Mutating a two-helix minibinder against the WDR59 RWD domain

The starting design is a 78-residue minibinder that lays two helices against the RWD domain of human WDR59, a protein of the GATOR2 complex. All structures and outcomes here are computational predictions, and no effect on binding has been measured in an experiment.

Target sequence: QEFSLINVQIRNVNVEMDAADRSCTVSVHCSNHRVKMLVKFPAQYPNNAAPSFQFINPTTITSTMKAKLLKILKDTALQKVKRGQSCLEPCLRQLVSCLESF

Starting design: DNLFMLLDLLDAMWGVFERMREVAESYRRRREEAKGDPEEQERLEREYRARMAELRRERRELERALRELQERDREESQ

In silico complex, binder last:
């Protein structure tokens, strides 16, 4: 099949890319926190079109922290995509950094 | 570092998949427009196969790079 799943692991981050669905699932395990996040890419990404981010239950973080992270990720993504640039690296860096701070 | 390199490779992989979708869509449209012209349909199919073979080769190279990066990172973590 042309659009098979791609699953990669680097340290405490796992990314499963599903090109047929235009999505990826990001899992992070650090300190006392575990999160899984669904990232959906619009067809125009990265050209002035940010992906959407959604936490997948269960997670070990509070609803308040989820909301804060979603705002940070959305803002980070928008800064990149308005310049036509990919946003996964800075978004995942922010995600990991925030999780490690607590 | 290795996470940055992984994300760059995933972006490149995403690009290859989008180009494959574009090639397939273009071929389907052009083949339908050539309905009733088997000589043109055969030419379009050869063009499609050549373009897809090139993209499949690029995908395989990226997949190999991803595997090598994961292996290197695992070794560096031990």
């Amino acid at each position: 099949q042309e659009f098979s799943l791609i699953n990669v692991q680097i340290r405490n981050v796992n990314v499963e890319m599903d090109a047929a669905d235009r999505s990826c699932t990001v899992s992070v395990h650090c300190s006392n926190h575990r999160v899984k996040m669904l990232v959906k890419f619009p067809a125009q990404y990265p050209n002035n079109a940010a992906p959407s981010f959604q936490f997948i239950n269960p997670t070990t973080i509070t609803s308040t922290m989820k909301a804060k992270l979603l705002k940070i990720l959305k803002d980070t993504a928008l800064q990149k995509v308005k310049r036509g640039q990919s946003c996964l690296e800075p978004c995942l860096r922010q995600l990991v950094s925030c999780l490690e701070s607590f | 570092d290795n996470l940055f390199m992984l994300l760059d490779l995933l972006d490149a992989m995403w690009g290859v998949f989008e180009r494959m979708r574009e090639v397939a869509e273009s071929y389907r449209r052009r083949r339908e427009e050539a309905k009733g012209d088997p000589e043109e349909q055969e030419r379009l199919e050869r063009e499609y196969r050549a373009r897809m073979a090139e993209l499949r080769r690029e995908r395989r190279e990226l997949e190999r790079a991803l595997r090598e990066l994961q292996e290197r990172d695992r070794e560096e973590s031990q």

On the binder's first helix, Phe4 and Leu7 lie against the target helix around Glu89, while Leu10 and Trp14 cover a target strand at Met17. Binder Phe17 reaches target Phe3, Ile6 and Ala19. The second helix runs past target Val8, Gln9 and Ile10 and forms salt bridges with Glu2 and Arg11. Each design is made from the running best, which at first is this starting design.

Q: Binder Gln70, on the second helix, rests against target Val8 and hydrogen-bonds to the Gln9 backbone. How does Gln70→Glu fare?

A: The design scores about level with the running best and is set aside. Glutamate has nearly the same shape and keeps both interactions, so the added charge seems to matter little.

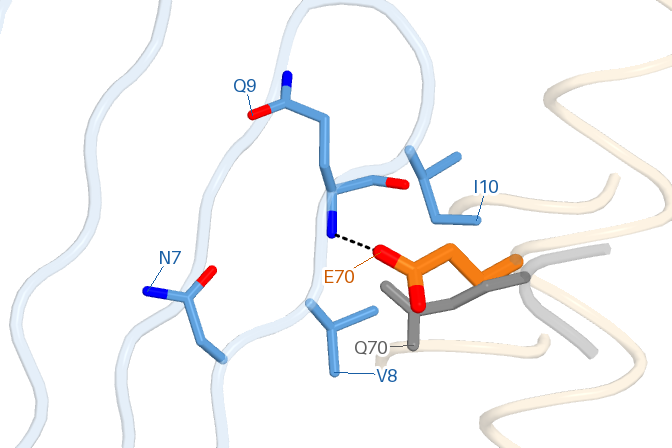
Gln70→Glu beside target Val8, Gln9 and Ile10, with the old side chain gray, the new one orange and the target's residues blue. The close-ups each come from a single predicted structure, whose polar contacts are dashed; a bond that most other predictions lack is treated as absent in the text.

Q: What does Gln70→Thr do at the same site, where glutamine meets target Val8 and Gln9?

A: It scores slightly below the running best, so glutamine stays. Threonine only grazes target Val8, Gln9 and Ile10 and makes no backbone hydrogen bond. Its short, branched side chain probably lacks the reach to sit snugly on this strand.

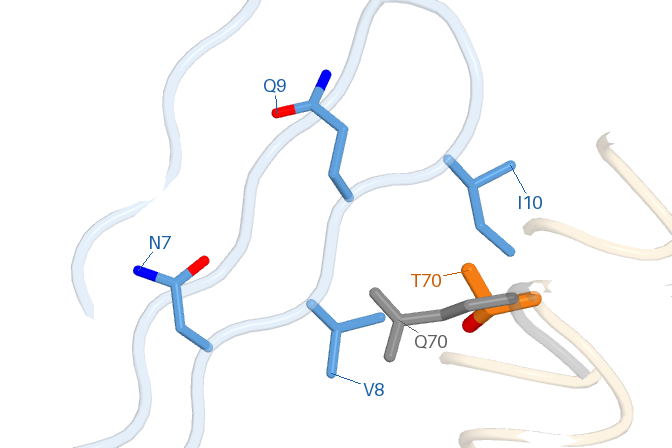
Gln70→Thr beside target Val8, Gln9 and Ile10.

Q: Binder Leu7, on the first helix, touches target Glu89 and Leu92. What follows from Leu7→Phe?

A: This design scores above the running best and replaces it. Phenylalanine keeps those contacts and extends to target Arg93 and Val96, while binder Asp11 gains a hydrogen bond to the target's Leu88 backbone. The larger ring likely buries more nonpolar surface along the target helix.

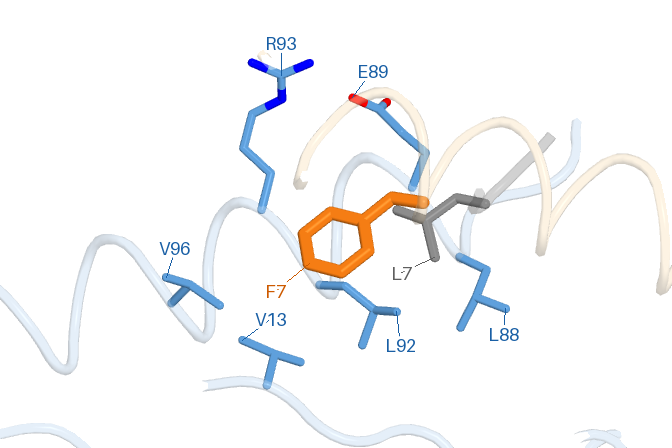
Leu7→Phe with target Glu89, Leu92, Arg93 and Val96.

Q: Binder Arg56, on the second helix, forms a salt bridge with target Glu2. How does Arg56→Asn compare?

A: The two designs score about the same, and arginine is retained. Asparagine gives up the bridge and scarcely reaches Glu2. The pairing may be dispensable because binder Arg59 also engages that glutamate.

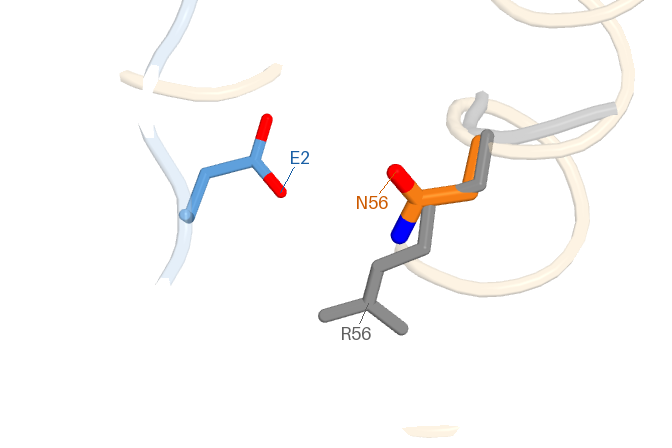
Arg56→Asn near target Glu2.

Q: Binder Arg21, on the first helix, hydrogen-bonds to the backbone of target Ala19 and lies against target Arg22, another positive residue. What happens with Arg21→Glu?

A: The design scores slightly below the running best and is dropped. Glutamate forms a salt bridge with target Arg22, but the Ala19 bond disappears, as does the bridge between binder Arg56 and target Glu2. The contacts point to no single cause for the dip.

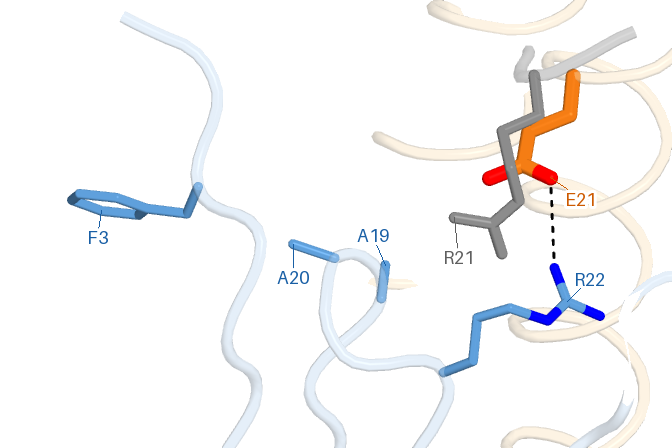
Arg21→Glu with target Phe3, Ala19 and Arg22.

Q: Binder Asp8, on the first helix, sits near target Glu89, which is also negative. Where does Asp8→Val land?

A: It scores above the running best and is carried forward with Phe7. Valine only brushes Glu89, so the predicted gain probably comes more from relieving charge repulsion than from its own packing. Binder Phe4 also regains contact with that glutamate.

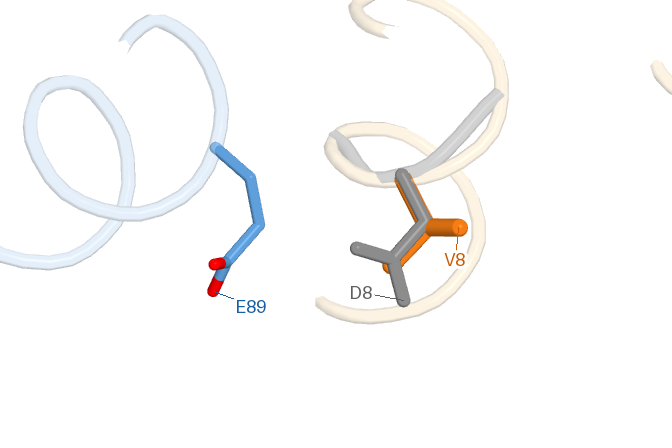
Asp8→Val near target Glu89.

Q: Binder Glu54, on the second helix, has no lasting contact with the target. What is the effect of Glu54→Ile?

A: The design scores on a par with the running best, which stands. Isoleucine does not engage the target either, so this position appears too remote to matter much.

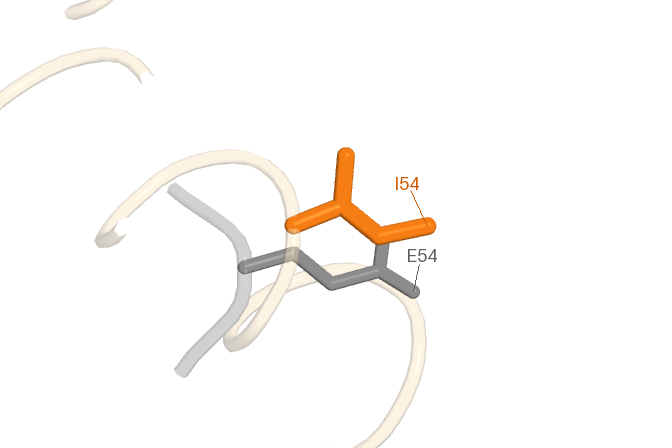
Glu54→Ile, with no target residue near enough to be drawn.

Q: Binder Leu10, on the first helix, lies against Val15 and Met17 in a target strand. How does Leu10→Gly turn out?

A: It scores far below the running best and is discarded. The modeling finds no reliable placement for the binder, so new contacts cannot be described. Glycine removes the nonpolar side chain and favors helices poorly, so it may both leave a cavity and loosen the first helix.

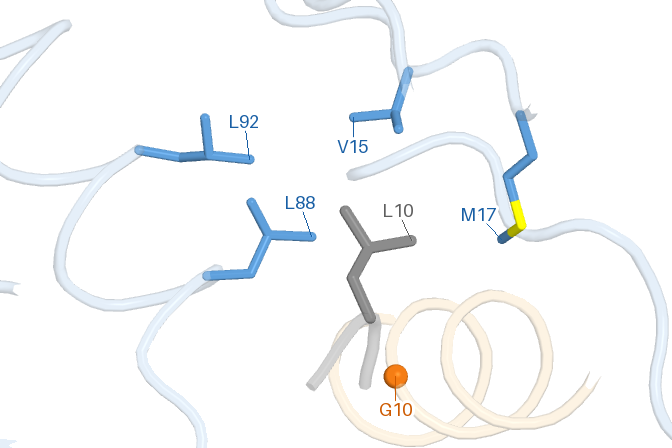
Leu10→Gly with target Val15, Met17, Leu88 and Leu92.

Q: Binder Met13, a turn farther along that helix, touches target Met17 in the running best. What comes of Met13→Val?

A: With the design scoring about even, methionine stays. Valine contacts target Ile6 instead of Met17, plausibly trading one modest nonpolar contact for another.

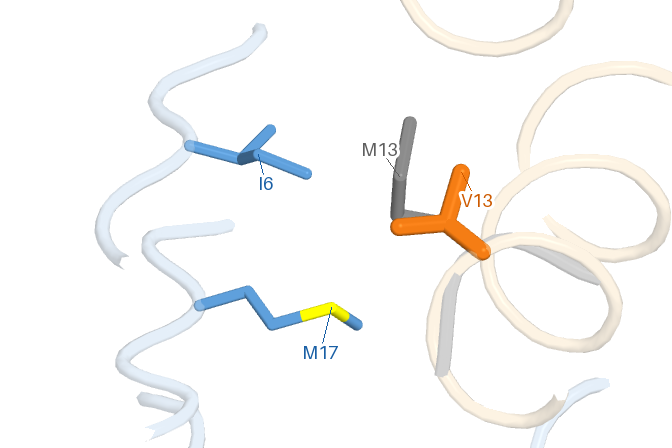
Met13→Val with target Ile6 and Met17.

Q: Binder Met13 touches target Met17, while binder Gln70 now rests on target Ile10 and hydrogen-bonds to the Gln9 backbone. How does Met13→Leu + Gln70→Glu do?

A: The pair scores slightly above the running best, and both mutations are kept. Leucine touches both Ile6 and Met17 of the target, and glutamate keeps the backbone bond while contacting target Val8 and Ile10. Somewhat fuller packing may explain the gain. Gln70→Glu alone is neutral in an earlier background, but neither mutation is isolated in this one, so neither can take the credit.

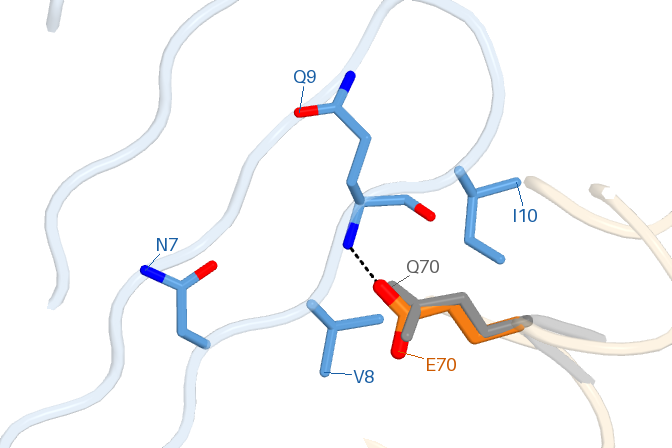
Gln70→Glu with target Asn7, Val8, Gln9 and Ile10.

Q: Binder Phe4, near the start of the first helix, leans on target Glu89 and Arg93. What does Phe4→Asp bring?

A: Scoring slightly above the running best, this design takes its place. Aspartate replaces the ring's contacts with a salt bridge to target Arg93. This charged patch seems to suit an ion pair a little better than an aromatic ring.

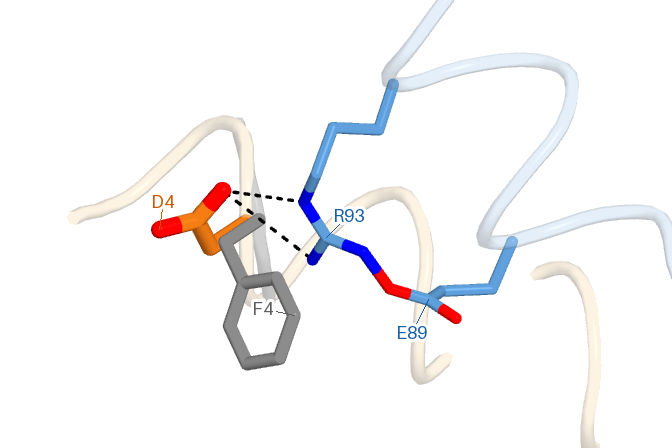
Phe4→Asp with target Glu89 and Arg93.

Q: Binder Phe7 covers target Glu89, Leu92, Arg93 and Val96, and binder Leu13 touches target Ile6. What is the result of Phe7→Lys + Leu13→Met?

A: The design scores far below the running best, and neither mutation is kept. No trustworthy bound arrangement emerges. Lysine is the likelier cause, since it would put a charge against the target's nonpolar Leu92 and Val96 and near positive Arg93, whereas earlier designs tolerate Met13. The paired change cannot prove that.

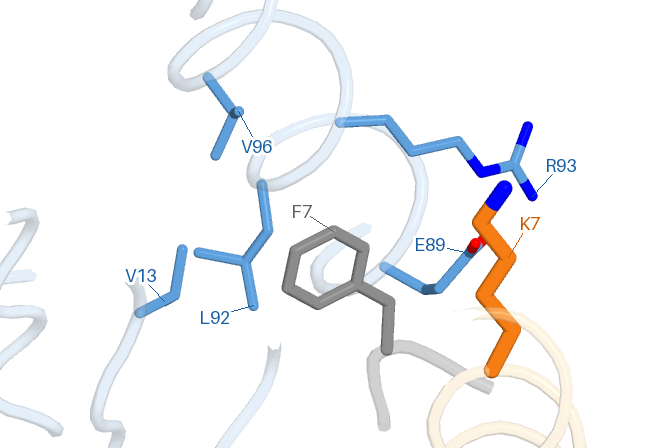
Phe7→Lys with target Glu89, Leu92, Arg93 and Val96.

Q: Binder Arg21 bonds to the target's Ala19 backbone and touches Arg22. Binder Glu70 lies along target Val8, Gln9 and Ile10, bonding to the Gln9 backbone. How does Arg21→Val + Glu70→Leu compare?

A: It scores roughly level with the running best and is not adopted. Both backbone hydrogen bonds vanish, while valine meets target Phe3 and leucine covers target Val8 and Ile10. Nonpolar contact may substitute for the bonds, or the two mutations may have offsetting effects.

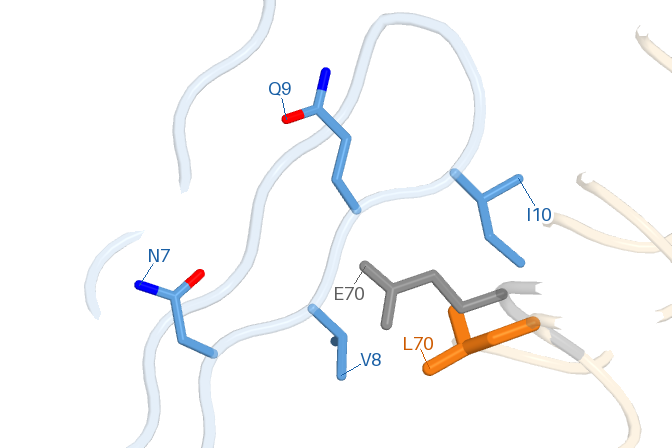
Glu70→Leu beside target Val8, Gln9 and Ile10.

Q: Binder Arg49, on the second helix, makes no consistent contact with the target. What does Arg49→Glu change?

A: Very little, as the design scores about the same and the running best is retained. Glutamate also stays clear of the target, which likely explains why reversing the charge is tolerated.

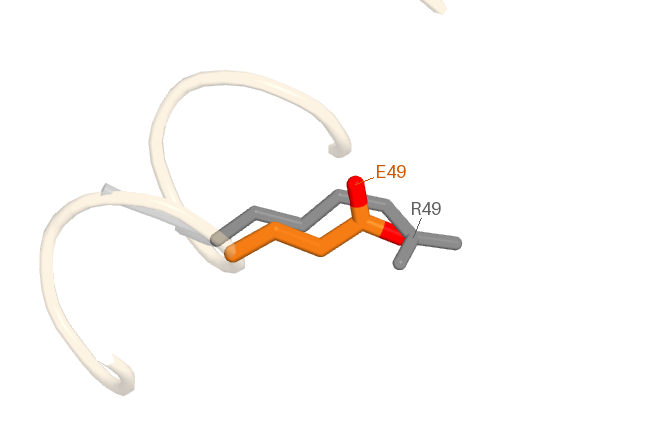
Arg49→Glu, with no target residue near enough to be drawn.

The best design overall carries Phe4→Asp + Leu7→Phe + Asp8→Val + Met13→Leu + Gln70→Glu. It scores far above the starting design, and its interface is predicted with confidence.

Final design: DNLDMLFVLLDALWGVFERMREVAESYRRRREEAKGDPEEQERLEREYRARMAELRRERRELERALRELEERDREESQ

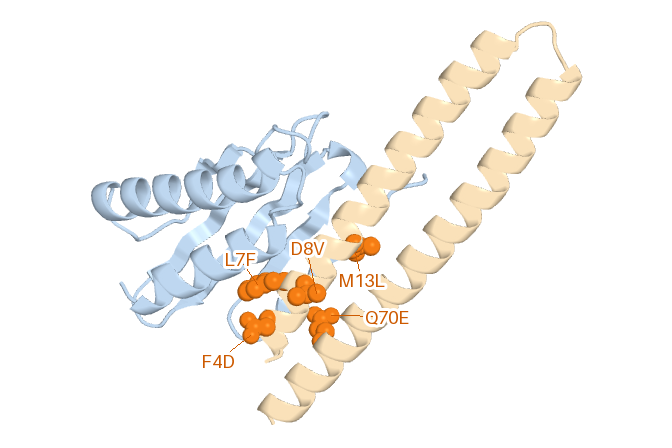
The whole final complex, with the target pale blue, the binder pale orange and the side chains that differ from the start as orange spheres.

The predictions favor a binder whose first helix presents a substantial nonpolar face. Position 7 does best with an aromatic ring against target Leu92 and Val96, and position 10 calls for a side chain such as leucine over target Val15 and Met17. Binder Trp14 and Phe17 extend that face, with polar support from Asp11 and Glu18, though none of these is varied here. Position 13 accepts several nonpolar residues.

Around this core, the predictions favor an uncharged residue at binder position 8 beside target Glu89 and, slightly, an acid at position 4 facing target Arg93. Position 70 seems to need enough length to reach target Val8 and Ile10 more than any particular charge. The changes tried at binder positions 49, 54 and 56 make little difference. The main things to avoid are glycine at position 10 and probably lysine at position 7, followed by aspartate at position 8, with milder predicted penalties for threonine at 70 and glutamate at 21.